An arginine projected from a lysine-rich helix of the target, a DUF5082 domain-containing protein from Bacillaceae, offering both a charged tip and a long stem to pack against. Across it lay an 86-residue minibinder of four helices. Nothing was assayed: all structures and changes in binding were computed predictions.

Target sequence: MAKTSREQLYTITKGIKRKYMNLAKKGDINARKKKTELYKIIASKLGLTSERTLWSGSHAEYLESWFLSFQADIEEALRNSTITPSESTLTEEEATNYKEIIRALEKRVKELTIENNELRSLTIDRFERIK

Starting binder: SEEEEKRLDKLYDELMDAFASMALTGDSAKFLKNARAIIARMLAAAESEEDKQIILDMRDAVMKYLTDPGFNDDQFQDEMTRLMLQ

Folding the sequences together gives this model.
């Protein structure tokens, strides 16, 4: 499978996105990778000694566009996953977010319990009318 | 050939998308079924013995991922990337 350097880059950036999108879908805030961190990972997988050419070289425009798309997709995935807490250790801000999620879920459980009791009452009343 | 490489690249992406779904959901039976079909298509598309050996190594990595609890998601993904860039 001989590949040009650009084709190798496509393979690598797709693989990185798959990994961190799965973390984001699980609610793991460590999916938020800095651009510098991602470029170091990319350079390592390309066998480069330094990521410096990725900033200004022939791939810079592709990688800039890729990073903006990556960042947007990660943030959307994290927003959609607020109901499924991550296993990672929590900061104070993260703990506050989970407390809000738990509070919202408890409210929804109370609402469903009330609806269930009302539906059970209606079912009993209909049964009595059939007589 | 250029058409062969495009076809193998597409099948590789399908395999790694199936892996991403397995890593997220844990549905190993679905992954095994999809991976076997994709690997069979890759072997049929490969023209060189070098490419066929790489695809067989990918098959071995899939089976190791499914059977060895010590072979985790990151290790599997790194091995598949190494094989693809070979």
């Amino acid at each position: 499978m001989a590949k040009t350097s650009r084709e190798q880059l496509y393979t690598i950036t797709k693989g990185i996105k798959r990994k961190y999108m799965n973390l984001a879908k699980k609610g793991d805030i460590n999916a938020r990778k800095k651009k510098t961190e991602l470029y170091k990972i990319i350079a390592s997988k390309l066998g480069l000694t330094s990521e410096r050419t990725l900033w200004s070289g022939s791939h810079a425009e592709y990688l800039e566009s890729w990073f903006l798309s990556f960042q947007a997709d990660i943030e959307e995935a994290l927003r959609n996953s607020t109901i499924t807490p991550s296993e990672s250790t929590l900061t104070e801000e993260e703990a506050t977010n989970y407390k809000e999620i738990i509070r919202a879920l408890e409210k929804r459980v109370k609402e469903l319990t009330i609806e269930n009791n009302e539906l059970r009452s209606l079912t009993i009343d209909r049964f009595e009318r059939i007589k | 050939s250029e058409e062969e490489e495009k076809r193998l690249d597409k099948l590789y992406d399908e395999l790694m998308d199936a892996f991403a779904s397995m890593a997220l959901t844990g549905d190993s039976a679905k992954f095994l079924k999809n991976a076997r079909a994709i690997i069979a298509r890759m072997l049929a598309a490969a023209e060189s013995e070098e490419d066929k050996q790489i695809i067989l190594d990918m098959r071995d990595a899939v089976m190791k991922y499914l059977t060895d609890p010590g072979f985790n998601d990151d290790q599997f993904q790194d091995e598949m990337t190494r094989l693809m860039l070979q």

That arginine, target Arg18, faced binder helix 1, while helix 3 met target Met1 and helix 4 ran along target Gln8 to Lys19. Each mutant was made from, and compared with, the parent sequence, meaning the best binder so far. Mutations were carried forward only where stated.

## Mutant 1

Asp51Met + Leu85Asn replaced a helix 3 aspartate hydrogen-bonded to the backbone of target Met1 and a helix 4 leucine nestled against target Gln8, Thr11 and Ile12. The pair greatly weakened predicted binding. No reliable binding arrangement emerged. Either a lost hydrogen bond or lost hydrophobic packing could have been responsible.

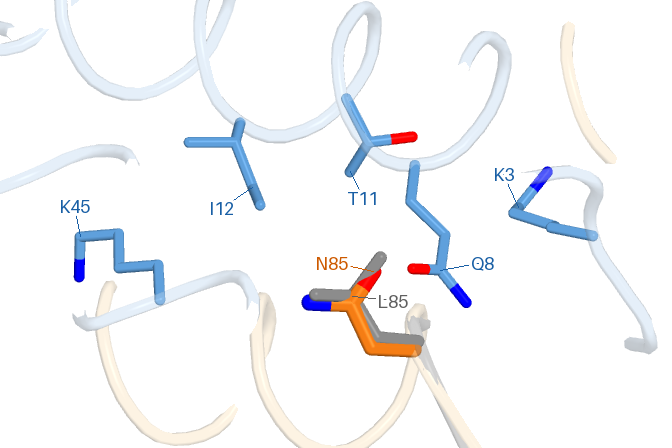
Leu85Asn is overlaid on the parent pose, with the old side chain gray, the new one orange and target residues, including Gln8, Thr11 and Ile12, blue. Throughout, dashed lines are the polar contacts of just the one model drawn; some don't hold up in repeat predictions, and the text doesn't count them.

## Mutant 2

Ala20Phe + Ile54Leu changed a helix 1 alanine that touched target Arg18 and made a backbone hydrogen bond to target Asn22, and a helix 3 isoleucine against target Met1. Grafting them onto the parent sequence sharply loosened its modelled grip. The binder's placement became uncertain, perhaps because the ring crowded the target helix.

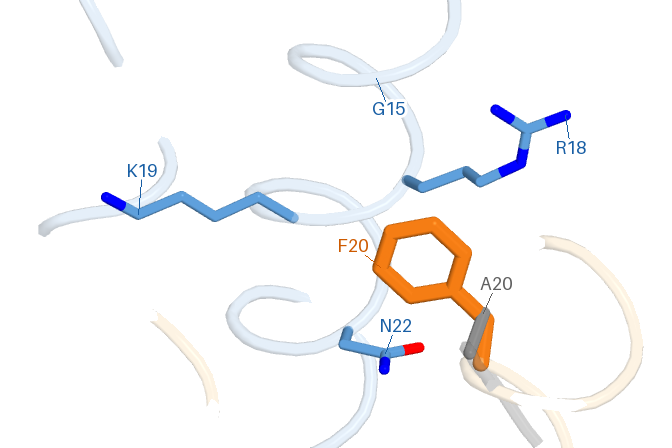
Ala20Phe is overlaid on the parent pose near target Gly15, Arg18, Lys19 and Asn22.

## Mutant 3

Ala20Ser + Leu24Gln altered the same alanine and, one turn along, a leucine resting on target Lys25 and Lys26. Under these mutations, predicted affinity went down. The new contacts could not be assigned, but polar glutamine may have covered the lysines' hydrocarbon stems less well.

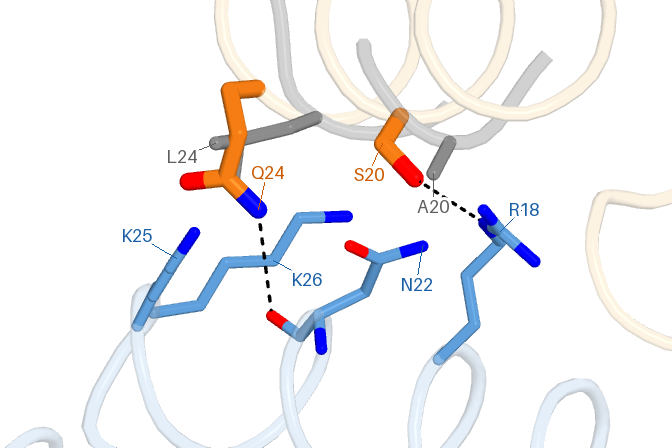
Ala20Ser + Leu24Gln appears with target Arg18, Asn22, Lys25 and Lys26.

## Mutant 4

Met16Tyr exchanged a helix 1 methionine that lay against target Arg18. Versus the parent sequence, the mutant was predicted to bind far worse. It yielded no trustworthy complex, suggesting that a rigid ring could not fit where flexible methionine had.

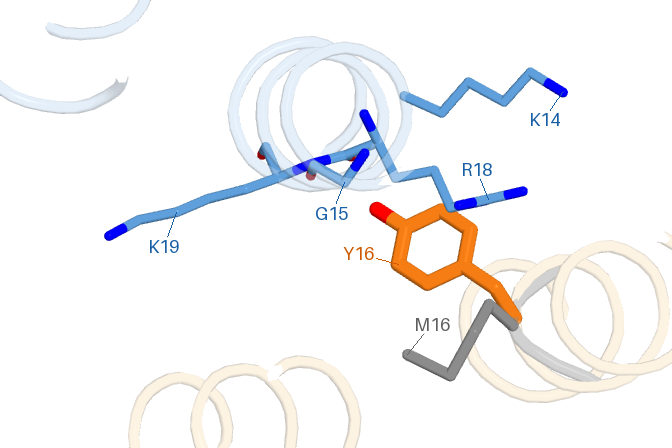
Met16Tyr is overlaid on the parent pose near target Lys14, Gly15, Arg18 and Lys19.

## Mutant 5

Ala20Phe + Ile55Ala enlarged the alanine beside target Arg18 and shortened a helix 3 isoleucine touching target Met1. Compared with the parent sequence, this produced much looser predicted binding. The geometry was unresolved. Phenylalanine was again a suspect, although reduced packing around target Met1 could also have contributed.

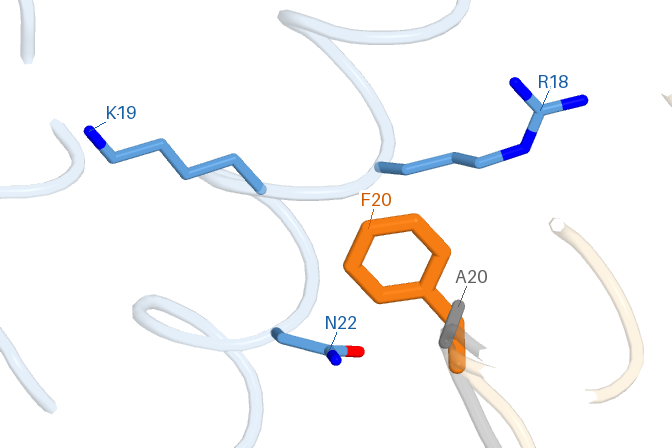
Ala20Phe is superimposed on the parent pose beside target Arg18, Lys19 and Asn22.

## Mutant 6

Gln77Tyr + Leu85Asn replaced a helix 4 glutamine hydrogen-bonded to the backbone of target Gly15, along with the leucine against target Ile12. Engineered into the parent sequence, the mutations greatly loosened computed binding. No dependable contacts emerged. Tyrosine may have been too bulky so near the target backbone, or asparagine too polar to replace leucine.

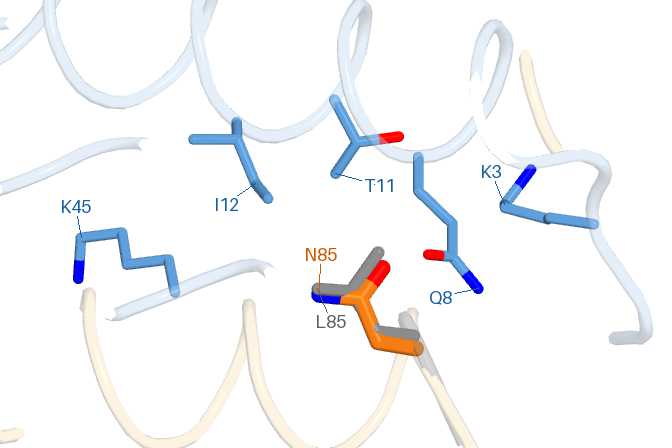
Leu85Asn is superimposed on the parent pose beside target Gln8, Thr11 and Ile12.

## Mutant 7

Asp74Ser + Leu85Gly removed a helix 4 carboxylate paired with target Lys19 and the leucine side chain against target Gln8, Thr11 and Ile12. This severely weakened predicted binding. The binder could not be placed reliably. Besides giving up packing, glycine may have frayed the helix end.

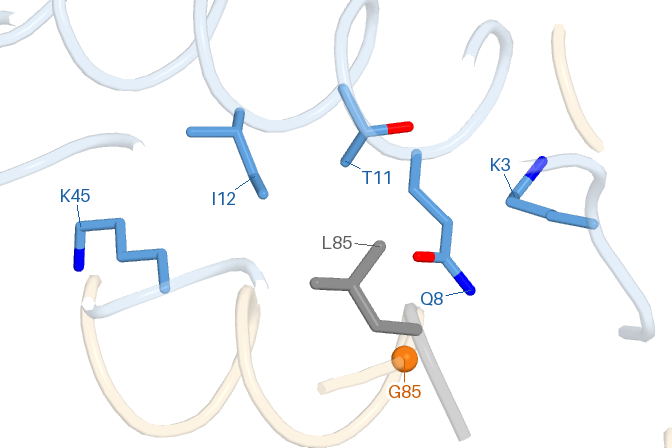
Leu85Gly is overlaid on the parent pose near target Gln8, Thr11 and Ile12.

## Mutant 8

Glu5Trp + Asp74Arg changed a helix 1 glutamate that grazed target Met1 and Ala2, and the aspartate paired with target Lys19. Adding both to the parent sequence greatly loosened its expected grip. The arrangement was uncertain, but repulsion between the new arginine and target Lys19 was plausible, as was crowding by tryptophan.

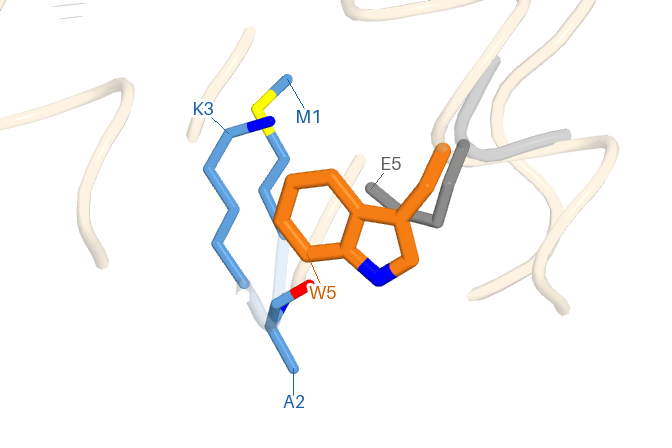
Glu5Trp is overlaid on the parent pose near target Met1, Ala2 and Lys3.

## Mutant 9

Ala23Asp + Gln86Val altered a helix 1 alanine in light contact with target Asn22 and Lys26, and the terminal glutamine, which brushed target Met1. Under this pair, computed affinity went down. No convincing complex remained, and such marginal contacts did not explain the loss.

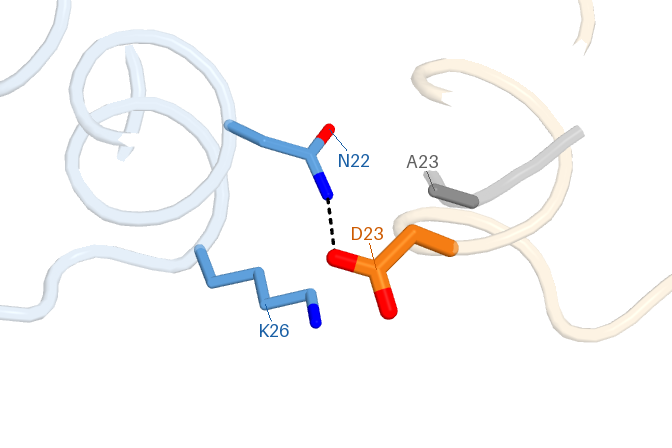
Ala23Asp appears with target Asn22 and Lys26.

## Mutant 10

Arg82Asp reversed the charge of a helix 4 residue that had no lasting contact with the target. Versus the parent sequence, the mutant was expected to bind worse. Its placement was unreliable, leaving no structural explanation.

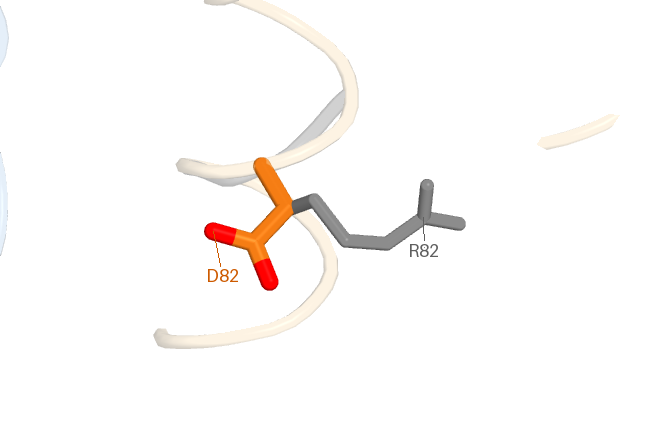
Arg82Asp is overlaid on the parent pose, with no target residue near enough to draw.

## Mutant 11

Ala20Asp + Gln77Asn changed the alanine beside target Arg18 and Asn22 and the glutamine bonded to target Gly15. Compared with the parent sequence, the pair produced tighter predicted binding, and both mutations were kept.

Binder Asp20 formed a salt bridge with target Arg18 and a hydrogen bond with target Asn22. Binder Asn77 retained the backbone bond and also touched target Arg18. As the binder resettled, its Phe19 reached that arginine and its Asp73 paired with target Lys26, while its Asp13 and Asp74 lost their salt bridges to target Arg18 and Lys19, respectively. Better enclosure of the arginine probably helped, though neither mutation was tested alone.

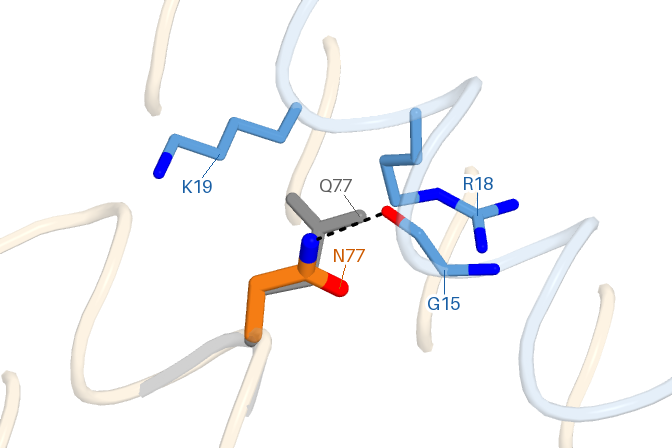
Gln77Asn appears near target Gly15, Arg18 and Lys19, with the old binder overlaid on the new pose.

## Mutant 12

Ala23Leu enlarged an alanine that now made a backbone hydrogen bond to target Lys26. Engineered into the parent sequence, the mutation loosened modelled binding. Leucine leaned on target Asn22 instead, and binder Phe19 lost contact with target Arg18. The larger side chain may have propped this end of helix 1 away.

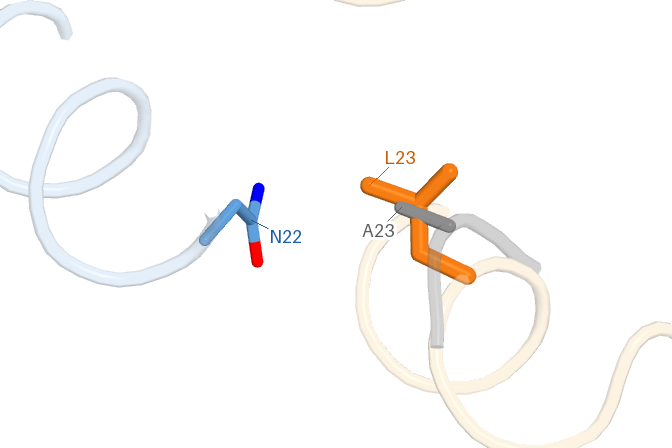
Ala23Leu appears beside target Asn22, with the old binder overlaid on the new pose.

## Mutant 13

Arg82Asp was now made in the parent sequence carrying Ala20Asp + Gln77Asn, where the binder's arginine still lacked a regular target partner. It strengthened predicted binding and was kept. Binder Asp82 formed a salt bridge with target Lys45, while binder Asp78 lost its own. Because the same mutation had been unfavorable in mutant 10, the intervening repositioning may have brought the lysine within reach.

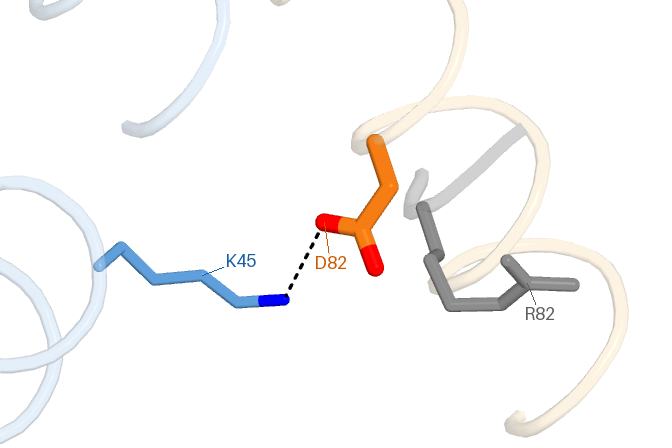
Arg82Asp appears with target Lys45.

## Mutant 14

Arg36Glu + Leu85Tyr replaced a helix 2 arginine touching target Ile130 and the leucine against target Gln8, Thr11 and Ile12. Grafting them onto the parent sequence greatly loosened its predicted grip.

Binder Glu36 paired with target Arg126 and touched target Phe127. Tyrosine kept the leucine's contacts except target Thr11, which passed to binder Met84, and binder Glu5 approached the like-charged target Glu7. A poorly fitting ring or that repulsion may have outweighed the new salt bridge.

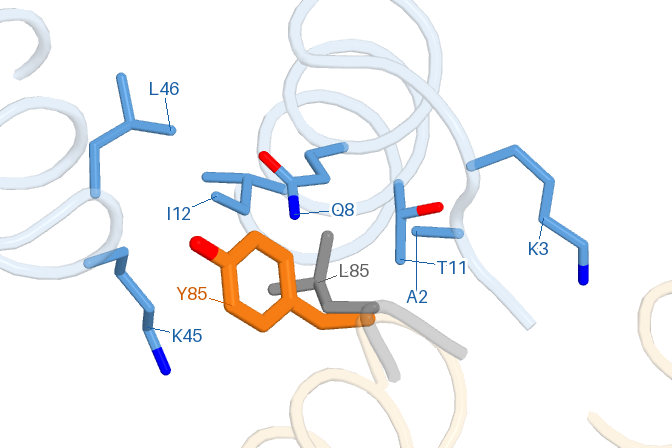
Leu85Tyr appears among target residues including Gln8, Thr11, Ile12 and Lys45.

## Mutant 15

Lys33Glu + Pro69Asp placed acids in helix 2 and a loop, at positions without persistent target contacts. Under these mutations, predicted affinity held roughly steady, and the parent sequence was retained. Neither new side chain engaged the target, which probably explained the lack of effect.

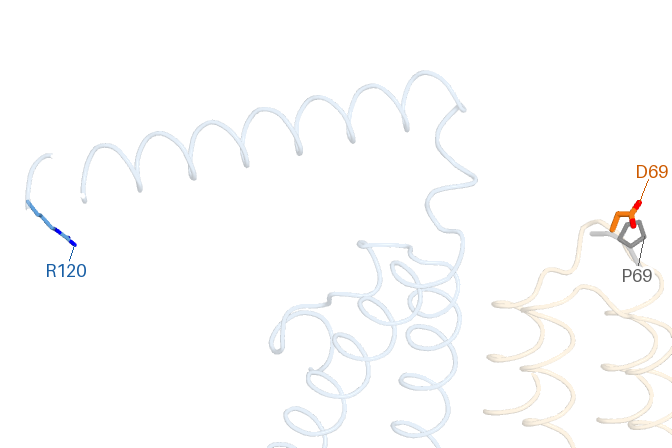
Pro69Asp appears with target Arg120.

## Mutant 16

Asp13Tyr + Ala23Trp replaced a helix 1 aspartate paired with target Lys14 and the alanine bonded to target Lys26. Versus the parent sequence, the mutant was predicted to bind far worse. Tyrosine lay against target Tyr10 and Lys14, and tryptophan against target Asn22 and Lys26. Aromatic packing apparently did not repay the lost salt bridge and hydrogen bond.

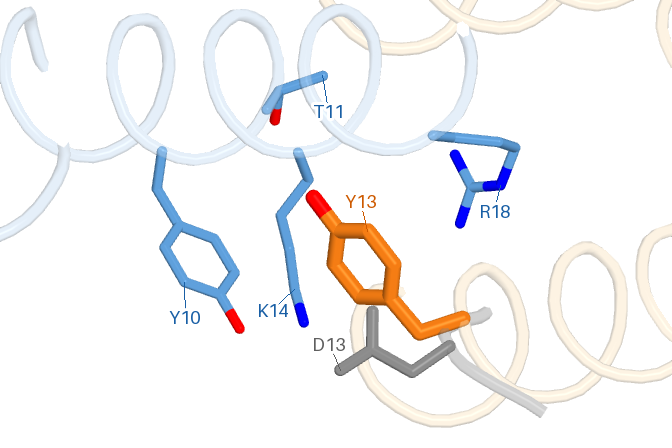
Asp13Tyr appears with target Tyr10, Thr11, Lys14 and Arg18.

## Mutant 17

Asp9Met + Thr81Ile changed a helix 1 aspartate that skimmed target Lys3 and a helix 4 threonine against target Thr11. Compared with the parent sequence, the pair produced tighter computed binding, and both mutations were kept.

Methionine spread over target Ala2, Glu7 and Tyr10, and isoleucine over target Ile12, Gly15 and Lys45. The binder moved again, and its Glu5 bonded to the backbone of target Lys3 despite nearing target Glu7. Its Asp20 lost the hydrogen bond to target Asn22, and its Ala23 and Asp73 lost their bonds to target Lys26. Added hydrophobic burial, from either mutation or both, probably outweighed these losses.

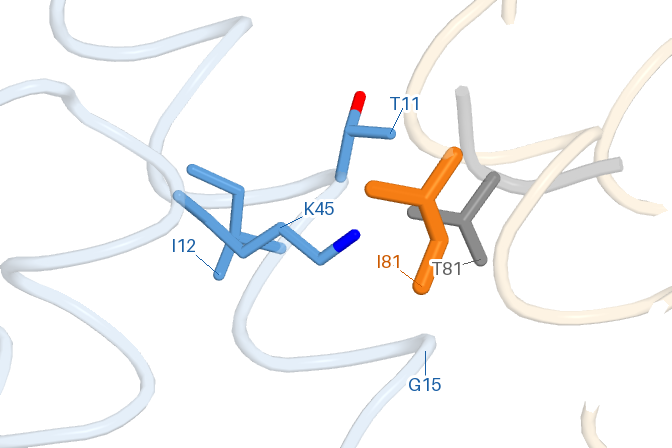
Thr81Ile appears with target Thr11, Ile12, Gly15 and Lys45.

## The resulting design

The best design carried Asp9Met + Ala20Asp + Gln77Asn + Thr81Ile + Arg82Asp and was predicted to bind far better than the starting binder, through a confidently modelled interface.

Final binder: SEEEEKRLMKLYDELMDAFDSMALTGDSAKFLKNARAIIARMLAAAESEEDKQIILDMRDAVMKYLTDPGFNDDQFNDEMIDLMLQ

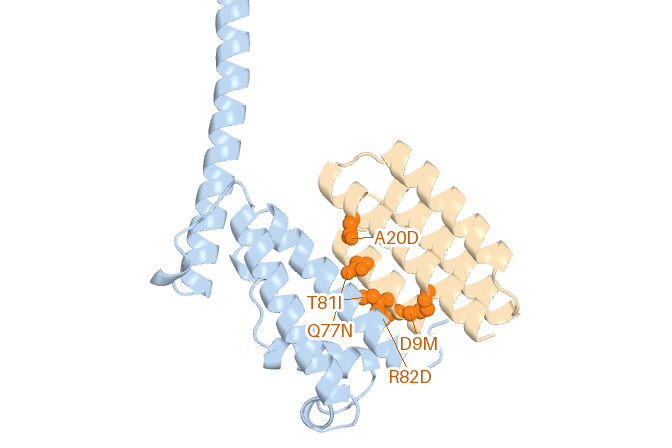
The final complex shows the target in pale blue and the binder in pale orange, with the mutated side chains as orange spheres.

The predictions favored acids facing the target's basic residues: binder Asp17 and Asp20 at target Arg18, binder Asp13 at target Lys14, binder Asp51 at target Lys3, and binder Asp82, rejoined by Asp78, at target Lys45. They also favored aliphatic side chains at binder positions 9, 16, 81 and 85 along the target helix, and at 8, 54, 55 and 84 around target Met1. A small amide at binder position 77 suited the backbone of target Gly15. Several of these preferences rested only on modelled contacts or paired mutations.

Single mutations argued against tyrosine at binder position 16 and leucine at 23. Paired mutations argued, less directly, against rings at binder positions 13, 20 and 77 and against replacing its Asp74 or Leu85. Overall, the predictions favored aliphatic packing bordered by short acidic side chains, without added aromatic bulk.